Student: The target is a putative DNA repair protein from Escherichia coli.

Target sequence: MNRTEVHPREVIKRALYHNAAAVVLAHNHPSGEVTPSKADRLITERLVQALGLVDIRVPDHLIVGGSQVFSFAEHGLL

Starting antibody Fv: VH: QVQLVQSGAEVKKPGASVKVSCKAFGYTFTDYTMHWVRQAPGQGLEWVGWINLLNGSTNYAQKFQGRVTMTRDTSISTAYMELSRLRSDDTAVYYCARDIAGPLRPTIWGQGTMVTVSS VL: DIQMTQSPSSVSASVGDRVTIACRASESIDDWLNWYQQRPGKAPQLLIYAADLLQSGVPSRFSGSGSGTDFTLTINSLQPEDFATYYCQQTLSSPYTFGGGTKLEIK

In silico complex, binder last:
Amino acid sequence: MNRTEVHPREVIKRALYHNAAAVVLAHNHPSGEVTPSKADRLITERLVQALGLVDIRVPDHLIVGGSQVFSFAEHGLL
Amino acid sequence: QVQLVQSGAEVKKPGASVKVSCKAFGYTFTDYTMHWVRQAPGQGLEWVGWINLLNGSTNYAQKFQGRVTMTRDTSISTAYMELSRLRSDDTAVYYCARDIAGPLRPTIWGQGTMVTVSS
Amino acid sequence: DIQMTQSPSSVSASVGDRVTIACRASESIDDWLNWYQQRPGKAPQLLIYAADLLQSGVPSRFSGSGSGTDFTLTINSLQPEDFATYYCQQTLSSPYTFGGGTKLEIK
Repeated sequence: MNRTEVHPREVIKRALYHNAAAVVLAHNHPSGEVTPSKADRLITERLVQALGLVDIRVPDHLIVGGSQVFSFAEHGLL
Repeated sequence: QVQLVQSGAEVKKPGASVKVSCKAFGYTFTDYTMHWVRQAPGQGLEWVGWINLLNGSTNYAQKFQGRVTMTRDTSISTAYMELSRLRSDDTAVYYCARDIAGPLRPTIWGQGTMVTVSS
Repeated sequence: DIQMTQSPSSVSASVGDRVTIACRASESIDDWLNWYQQRPGKAPQLLIYAADLLQSGVPSRFSGSGSGTDFTLTINSLQPEDFATYYCQQTLSSPYTFGGGTKLEIK
């Protein structure tokens, strides 16, 4: 996903449809810069909280930009 | 309520090791990253490292690399920090702190564990 | 390592004053900065995260501002319970270094 608004209910619906016990979040930055924005950090918190209510874990969130990848987990953010 | 309770004060000789525990209450232990921060008497705060409580991966400040080991036992909701080859400048209060996923912001802190290294 | 420099190292002020504490990073950290309050004998408590977001339960007299390398914590209408040491911390890259602290003494 680009830097557009993410809807937690849509993420939850897809995870439940596939009977997922865990999901890895991912999106791309068209600019190629992979450092999370403030908004990226806040939506990640919201998604983890929402998925946690239905017992779905989020082991990572990856931001992709060109050949670069930022992992929230590798930076202690998850 | 949500809290972190750490093990009691330790007195050690140089060259020994210490293992500090941090037990979590009132939340799902594995949903959060745990940080360790120390503070020498009369000094500022120093970040030691973090452990991902879900998968056990760690990241340590370079100055502690090779001497610190962070682990967890999810069955008893407890994180551990072990520091080996102690020297007098390791004397400090050691804190565990729970981070909230997403932004890096530790909102719940343990009470601290005083580790004294003296001859 | 990213070095964090706080100023002043200490300040004395009266109840009701406005106090400003500065924090400077040795390289750009965008908005990856936290502020903490530590009362004597207690663990630190988070006040501000992401440079300017107020942690839940923190009084609105506390505010943070800045981005890049220069950051400010402001306490409006200082109260007696604000006697403490204040630390900034960069949270962009490991090791997540703290500033040296600013001790606030209330007359």

Tutor: All the structures and effects we discuss come from computation, and none is measured in an experiment.

Student: I'll number each chain sequentially, marking the binder's heavy and light chains H: and L: and leaving target residues bare. The first trial is H:G102Y, in CDR-H3, where the glycine forms a backbone-to-backbone hydrogen bond with L77. What happens?

Tutor: The variant scores far below the starting design, and the complex cannot be modelled reliably. Pairing backbones requires a close approach, which probably leaves too little room for a tyrosine ring.

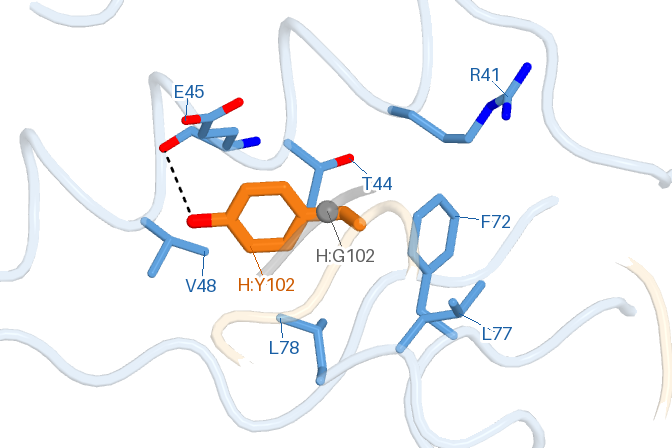
H:G102Y near target R41, E45 and L77, with the old side chain in gray, the new one in orange and target residues in blue. These views use one predicted model apiece and draw its polar contacts as dashes; the description keeps to bonds found in a majority of the models.

Student: What about H:H35T in CDR-H1? The histidine only grazes G76.

Tutor: It is a far poorer predicted binder, with no dependable placement on the target. So slight a contact doesn't explain the loss. The histidine may support the neighboring loops from within the antibody.

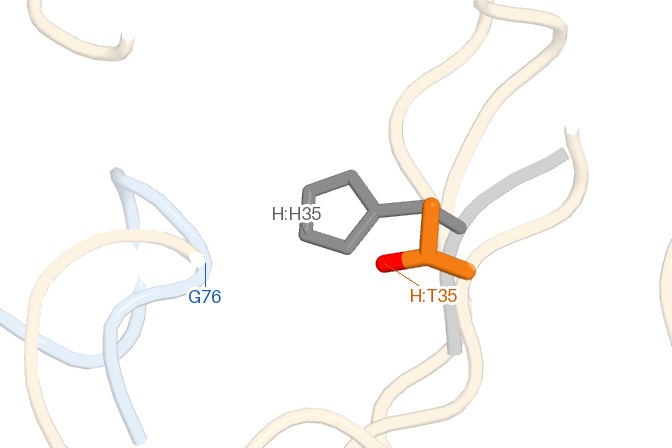
H:H35T beside target G76.

Student: H:W50, in CDR-H2, lies against E74, H75 and G76. How does H:W50N fare?

Tutor: It is expected to hurt, and the binding arrangement becomes uncertain. A small amide presumably cannot replace the broad surface that tryptophan offers to this helix end.

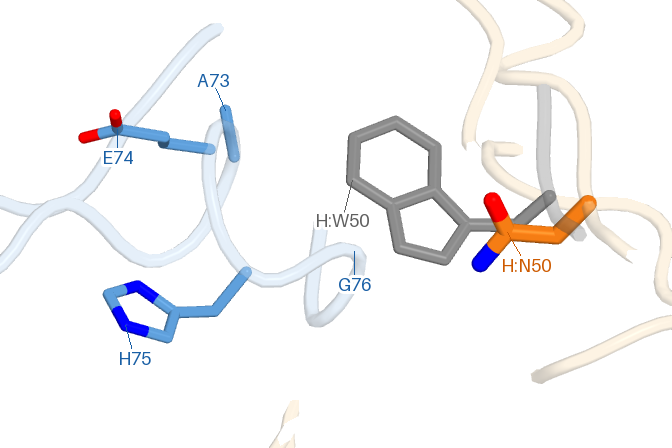
H:W50N with target A73, E74, H75 and G76.

Student: In CDR-L1, L:D31 rests against K38 and forms a salt bridge with R41. What does L:D31N do?

Tutor: It is predicted to diminish binding, so the starting design remains the incumbent, our best so far. There is no trustworthy pose to read contacts from. Asparagine is nearly the same size but neutral, which suggests that the negative charge matters beside these basic residues.

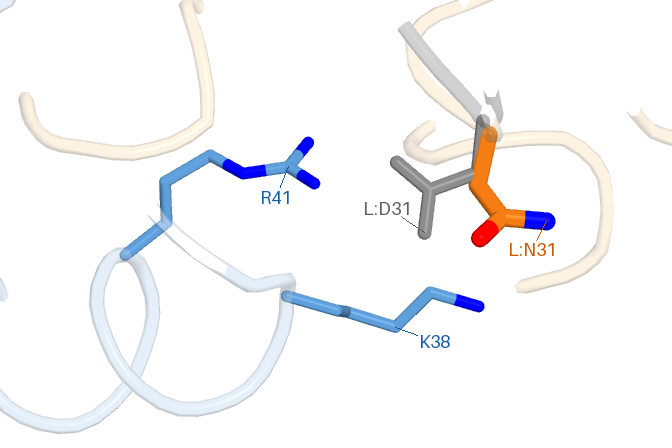
L:D31N, superimposed on the earlier design's pose, near target K38 and R41.

Student: The next trial pairs H:L104V in CDR-H3 with L:Y96A in CDR-L3. The leucine touches L77, and the tyrosine hydrogen-bonds to the backbone of H75.

Tutor: The pair scores about level with the incumbent and is not kept. Valine still reaches L77, while alanine makes no lasting target contact. The tyrosine's bond seems dispensable, although the two substitutions could be offsetting each other.

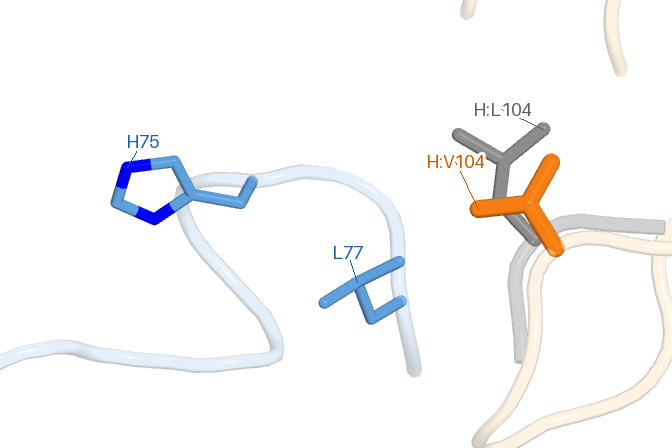
H:L104V near target H75 and L77.

Student: And H:P103F? That CDR-H3 proline sits against R41 and E45.

Tutor: This is a better predicted binder and becomes the incumbent. Phenylalanine lies against R41 and L42. Elsewhere, L:D31 adds a salt bridge to K38, while H:L104 loses its packing with L77, as does L:A50 with K38. The ring probably suits this helix face because it can cover both a leucine and the long side chain of an arginine.

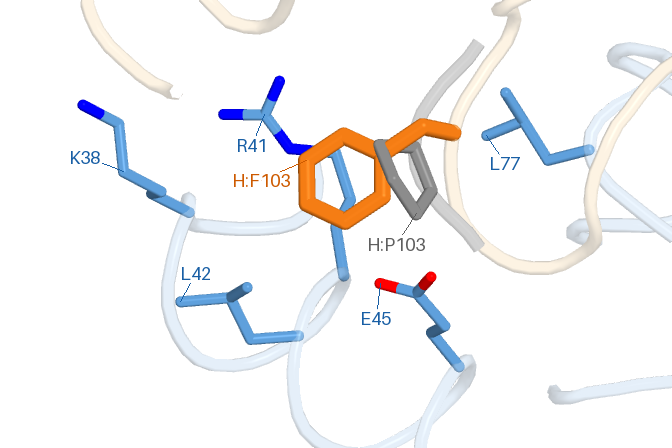
H:P103F among target R41, L42 and E45.

Student: With H:F103 in place, what comes of H:T33N in CDR-H1? The threonine hydrogen-bonds to the backbone of L78.

Tutor: It is predicted to boost binding and is carried forward. Asparagine bonds to the backbones of both G76 and L78. H:L104 now meets G76 and L77, and L:A50 settles back against K38, though H:W50 loses E74. The longer amide, able to donate and accept hydrogen bonds, likely fits the exposed backbone of the target's tail better.

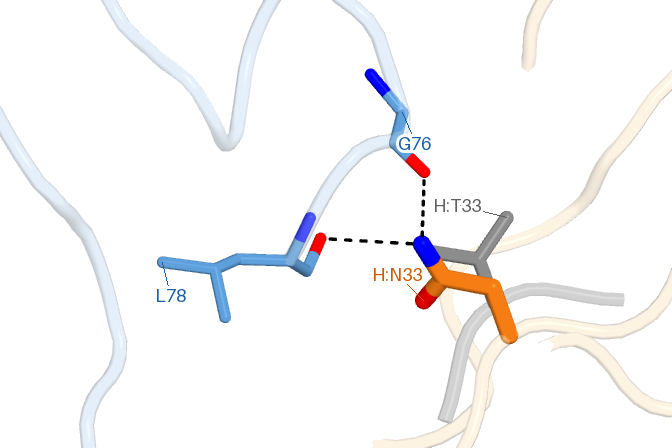
H:T33N with target G76 and L78.

Student: L:L92, in CDR-L3, just brushes T35. What is the result of L:L92F?

Tutor: Predicted binding is essentially unchanged, so leucine stays. Phenylalanine also only skims T35, and its extra bulk apparently finds little to cover.

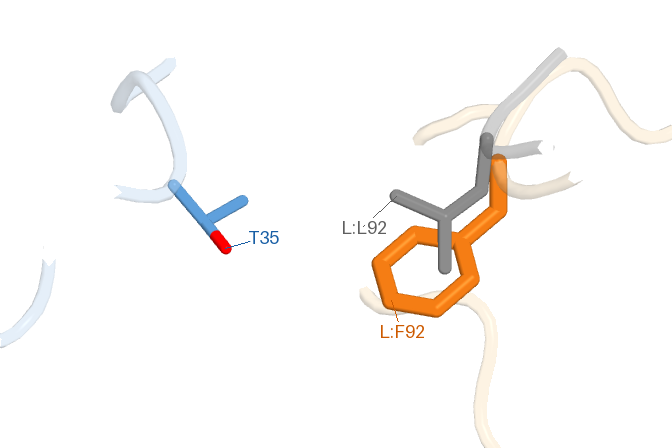
L:L92F beside target T35.

Student: Now H:L54Y comes together with H:L104I. The first leucine, in CDR-H2, has a glancing contact with R57, and the second lies against G76 and L77.

Tutor: The pair scores above the incumbent, and both substitutions are kept. Tyrosine rests against R57 and hydrogen-bonds to it, while isoleucine holds L77 but not G76. An aromatic ring with a hydroxyl is a plausible partner for arginine, and isoleucine preserves a hydrophobic contact. Neither is tried alone, so the credit belongs to the pair.

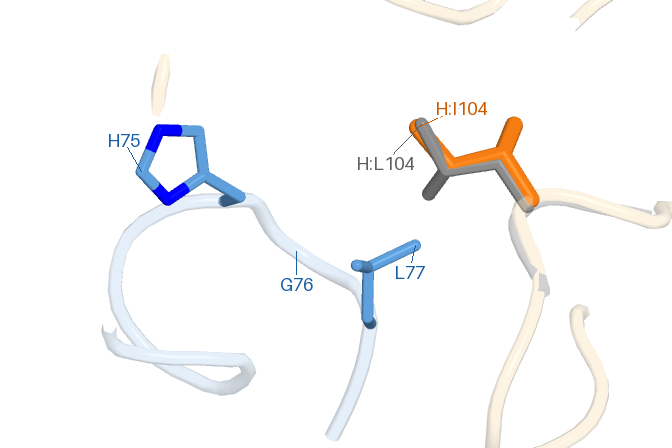
H:L104I near target H75, G76 and L77.

Student: What about H:P106F, at a CDR-H3 position with no consistent target contact?

Tutor: It is expected neither to help nor to hurt, and proline stays. Phenylalanine doesn't engage the target either, although H:I104 picks up G76. The same exchange is favorable at H:103, presumably because the ring there has a surface to meet.

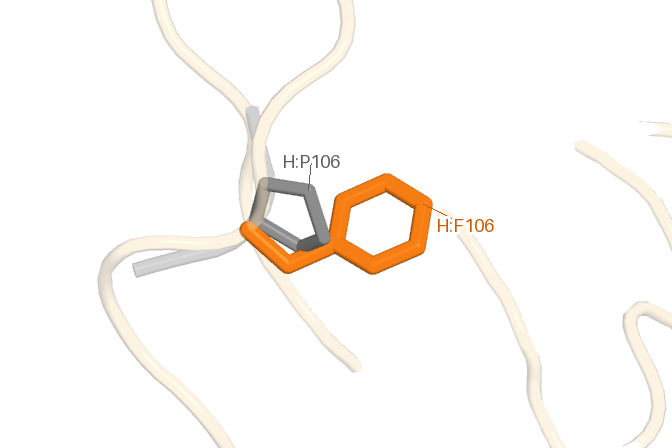
H:P106F, with no target residue close enough to draw.

Student: In the incumbent, L:D31 lies against K38 and forms salt bridges with both K38 and R41. How does L:D31E compare?

Tutor: It is a poorer predicted binder. Glutamate still touches K38 but makes neither bridge. Its neighbor L:W32 also shifts from T35, P36 and L77 toward S37 and K38. Charge alone seems insufficient: the extra methylene probably misplaces the carboxylate. Taken with L:D31N, this points to a need for both aspartate's charge and its length.

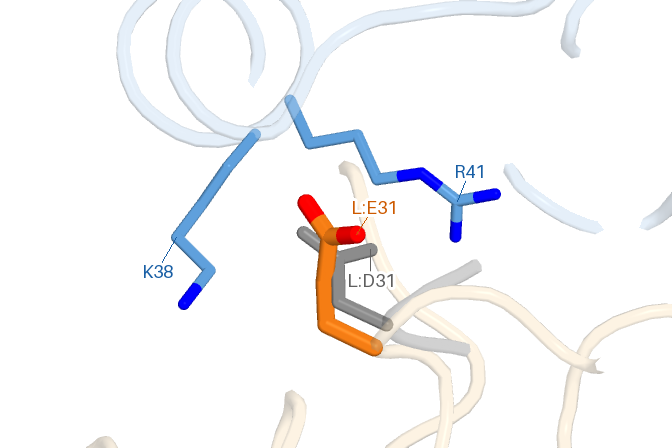
L:D31E with target K38 and R41.

Student: Next door, L:D30 has no stable contact with the target. What does L:D30R bring?

Tutor: It scores about the same as the incumbent and is not adopted. Arginine does form a salt bridge with E33 and touch T35. At the rim of an interface, such gains may only repay the cost of displacing water and ordering a flexible side chain.

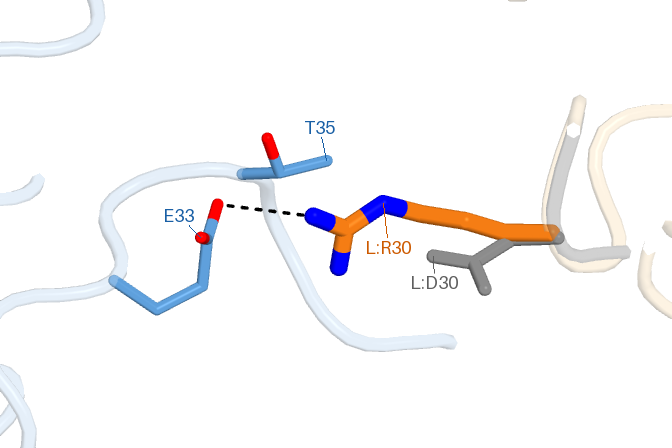
L:D30R near target E33 and T35.

Student: H:G102 still has its backbone bond to L77. What happens with H:G102N?

Tutor: The substitution is expected to hurt. The backbone bond survives, asparagine presses against R41, T44 and E45, and H:W50 gains H75, but H:A101 loses V48. The side chain may be crowding the loop against the helix. That would fit the larger loss with tyrosine, and it cautions against treating added contacts as a better fit.

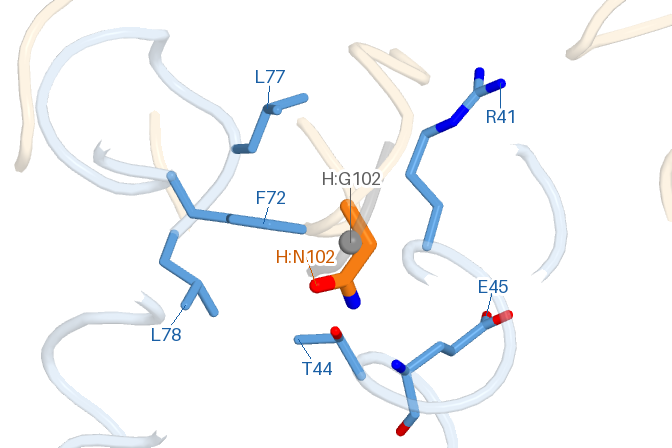
H:G102N among target R41, T44, E45 and L77.

Student: How about H:D99S in CDR-H3, combined with L:L92F? The aspartate scarcely reaches G76, and the leucine grazes T35.

Tutor: Predicted binding hardly moves, and neither is retained. Serine has no persistent target contact, and phenylalanine again only brushes T35. Both positions appear marginal to the interface.

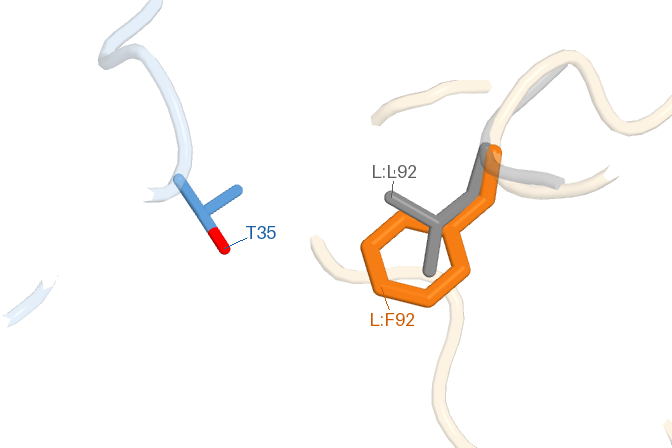
L:L92F next to target T35.

Student: L:Q55, in CDR-L2, has no regular partner on the target. What does L:Q55E do?

Tutor: It scores on a par with the incumbent, which stays. Glutamate finds no partner either, so its charge is probably too remote to matter. Elsewhere, H:I104 gains G76 and H:Y54 loses its hydrogen bond to R57, with no evident net effect.

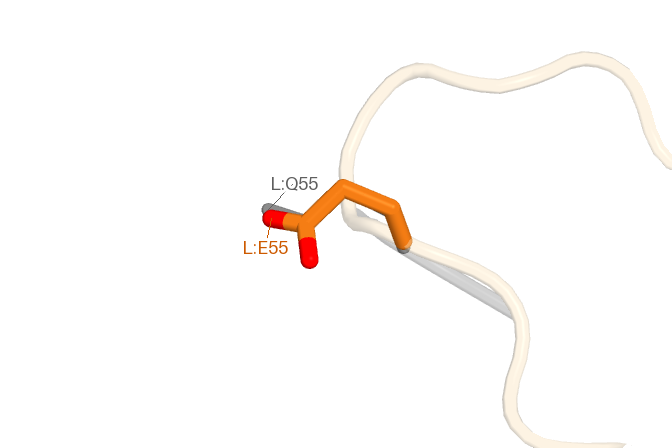
L:Q55E, with no target residue within drawing range.

Student: And L:D30R together with L:Q55E? Neither original residue holds on to the target.

Tutor: The combination leaves predicted binding about where it is and is set aside. Arginine again bridges to E33 and touches T35, while glutamate remains unengaged. These individually neutral substitutions show no sign of cooperating.

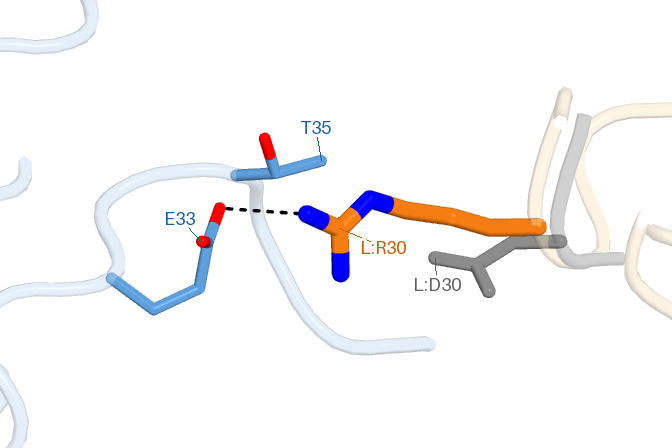
L:D30R with target E33 and T35.

Student: What about L:D31Q with L:W32E? The aspartate bridges to K38 and R41, and the tryptophan lies against T35, P36, R41 and L77.

Tutor: Together they are predicted to diminish binding. Glutamine hydrogen-bonds to K38 and glutamate forms a salt bridge with R41, while H:F103 gains E45 and H:I104 gains G76. These contacts probably cannot make up for the aspartate's bridges and the tryptophan's broad packing, though the loss cannot be assigned to either substitution alone.

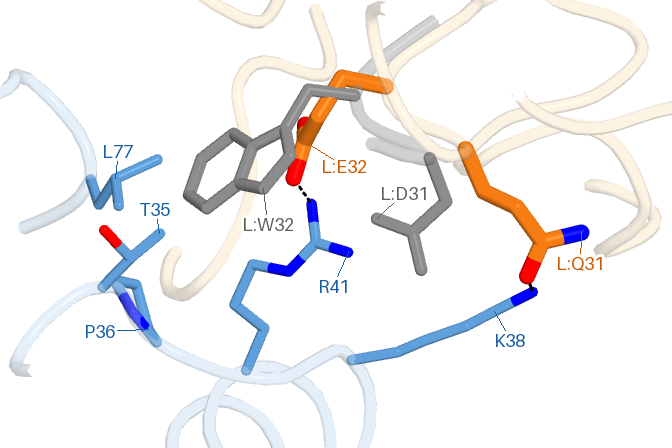
L:D31Q and L:W32E near target T35, P36, K38, R41 and L77.

Student: Which design comes out best overall?

Tutor: The one carrying H:T33N, H:L54Y, H:P103F and H:L104I, with the light chain unchanged. It is a far better predicted binder than the start, and its interface is modelled with moderate confidence.

Final sequence: VH: QVQLVQSGAEVKKPGASVKVSCKAFGYTFTDYNMHWVRQAPGQGLEWVGWINLYNGSTNYAQKFQGRVTMTRDTSISTAYMELSRLRSDDTAVYYCARDIAGFIRPTIWGQGTMVTVSS VL: DIQMTQSPSSVSASVGDRVTIACRASESIDDWLNWYQQRPGKAPQLLIYAADLLQSGVPSRFSGSGSGTDFTLTINSLQPEDFATYYCQQTLSSPYTFGGGTKLEIK

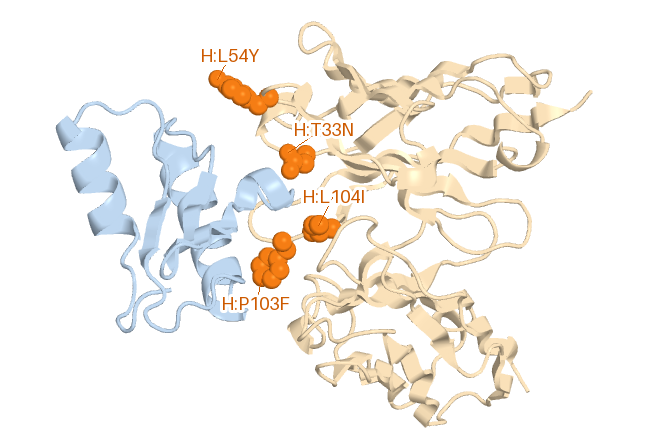
The whole final complex, with the target in pale blue, the binder in pale orange and the side chains that differ from the start as orange spheres.

Student: So what does this target want from a binder?

Tutor: Along the target's helix from K38 to V48, the predictions favor matched charges alongside nonpolar packing. A short acid at L:31 pairs with K38 and R41, L:D52 also pairs with K38, and H:R105 meets E45. An aromatic ring at H:103 covers R41 and L42, while H:I100 and H:A101 lie against E45 and V48. L:W32 spans T35, P36, R41 and L77.

At the target's tail, G76 to L78, they favor backbone recognition through asparagine at H:33 and glycine at H:102, with tryptophan at H:50 against G76. Isoleucine at H:104 on L77 and tyrosine at H:54 on R57 are favored as a pair.

The predictions argue against adding bulk at H:102, neutralizing or lengthening L:D31, or trading the interface tryptophans for smaller polar residues, although L:W32 is only changed along with its neighbor. They also favor keeping H:H35 despite its slight contact. New rings or charges at the periphery bring little predicted benefit, even when they form a salt bridge.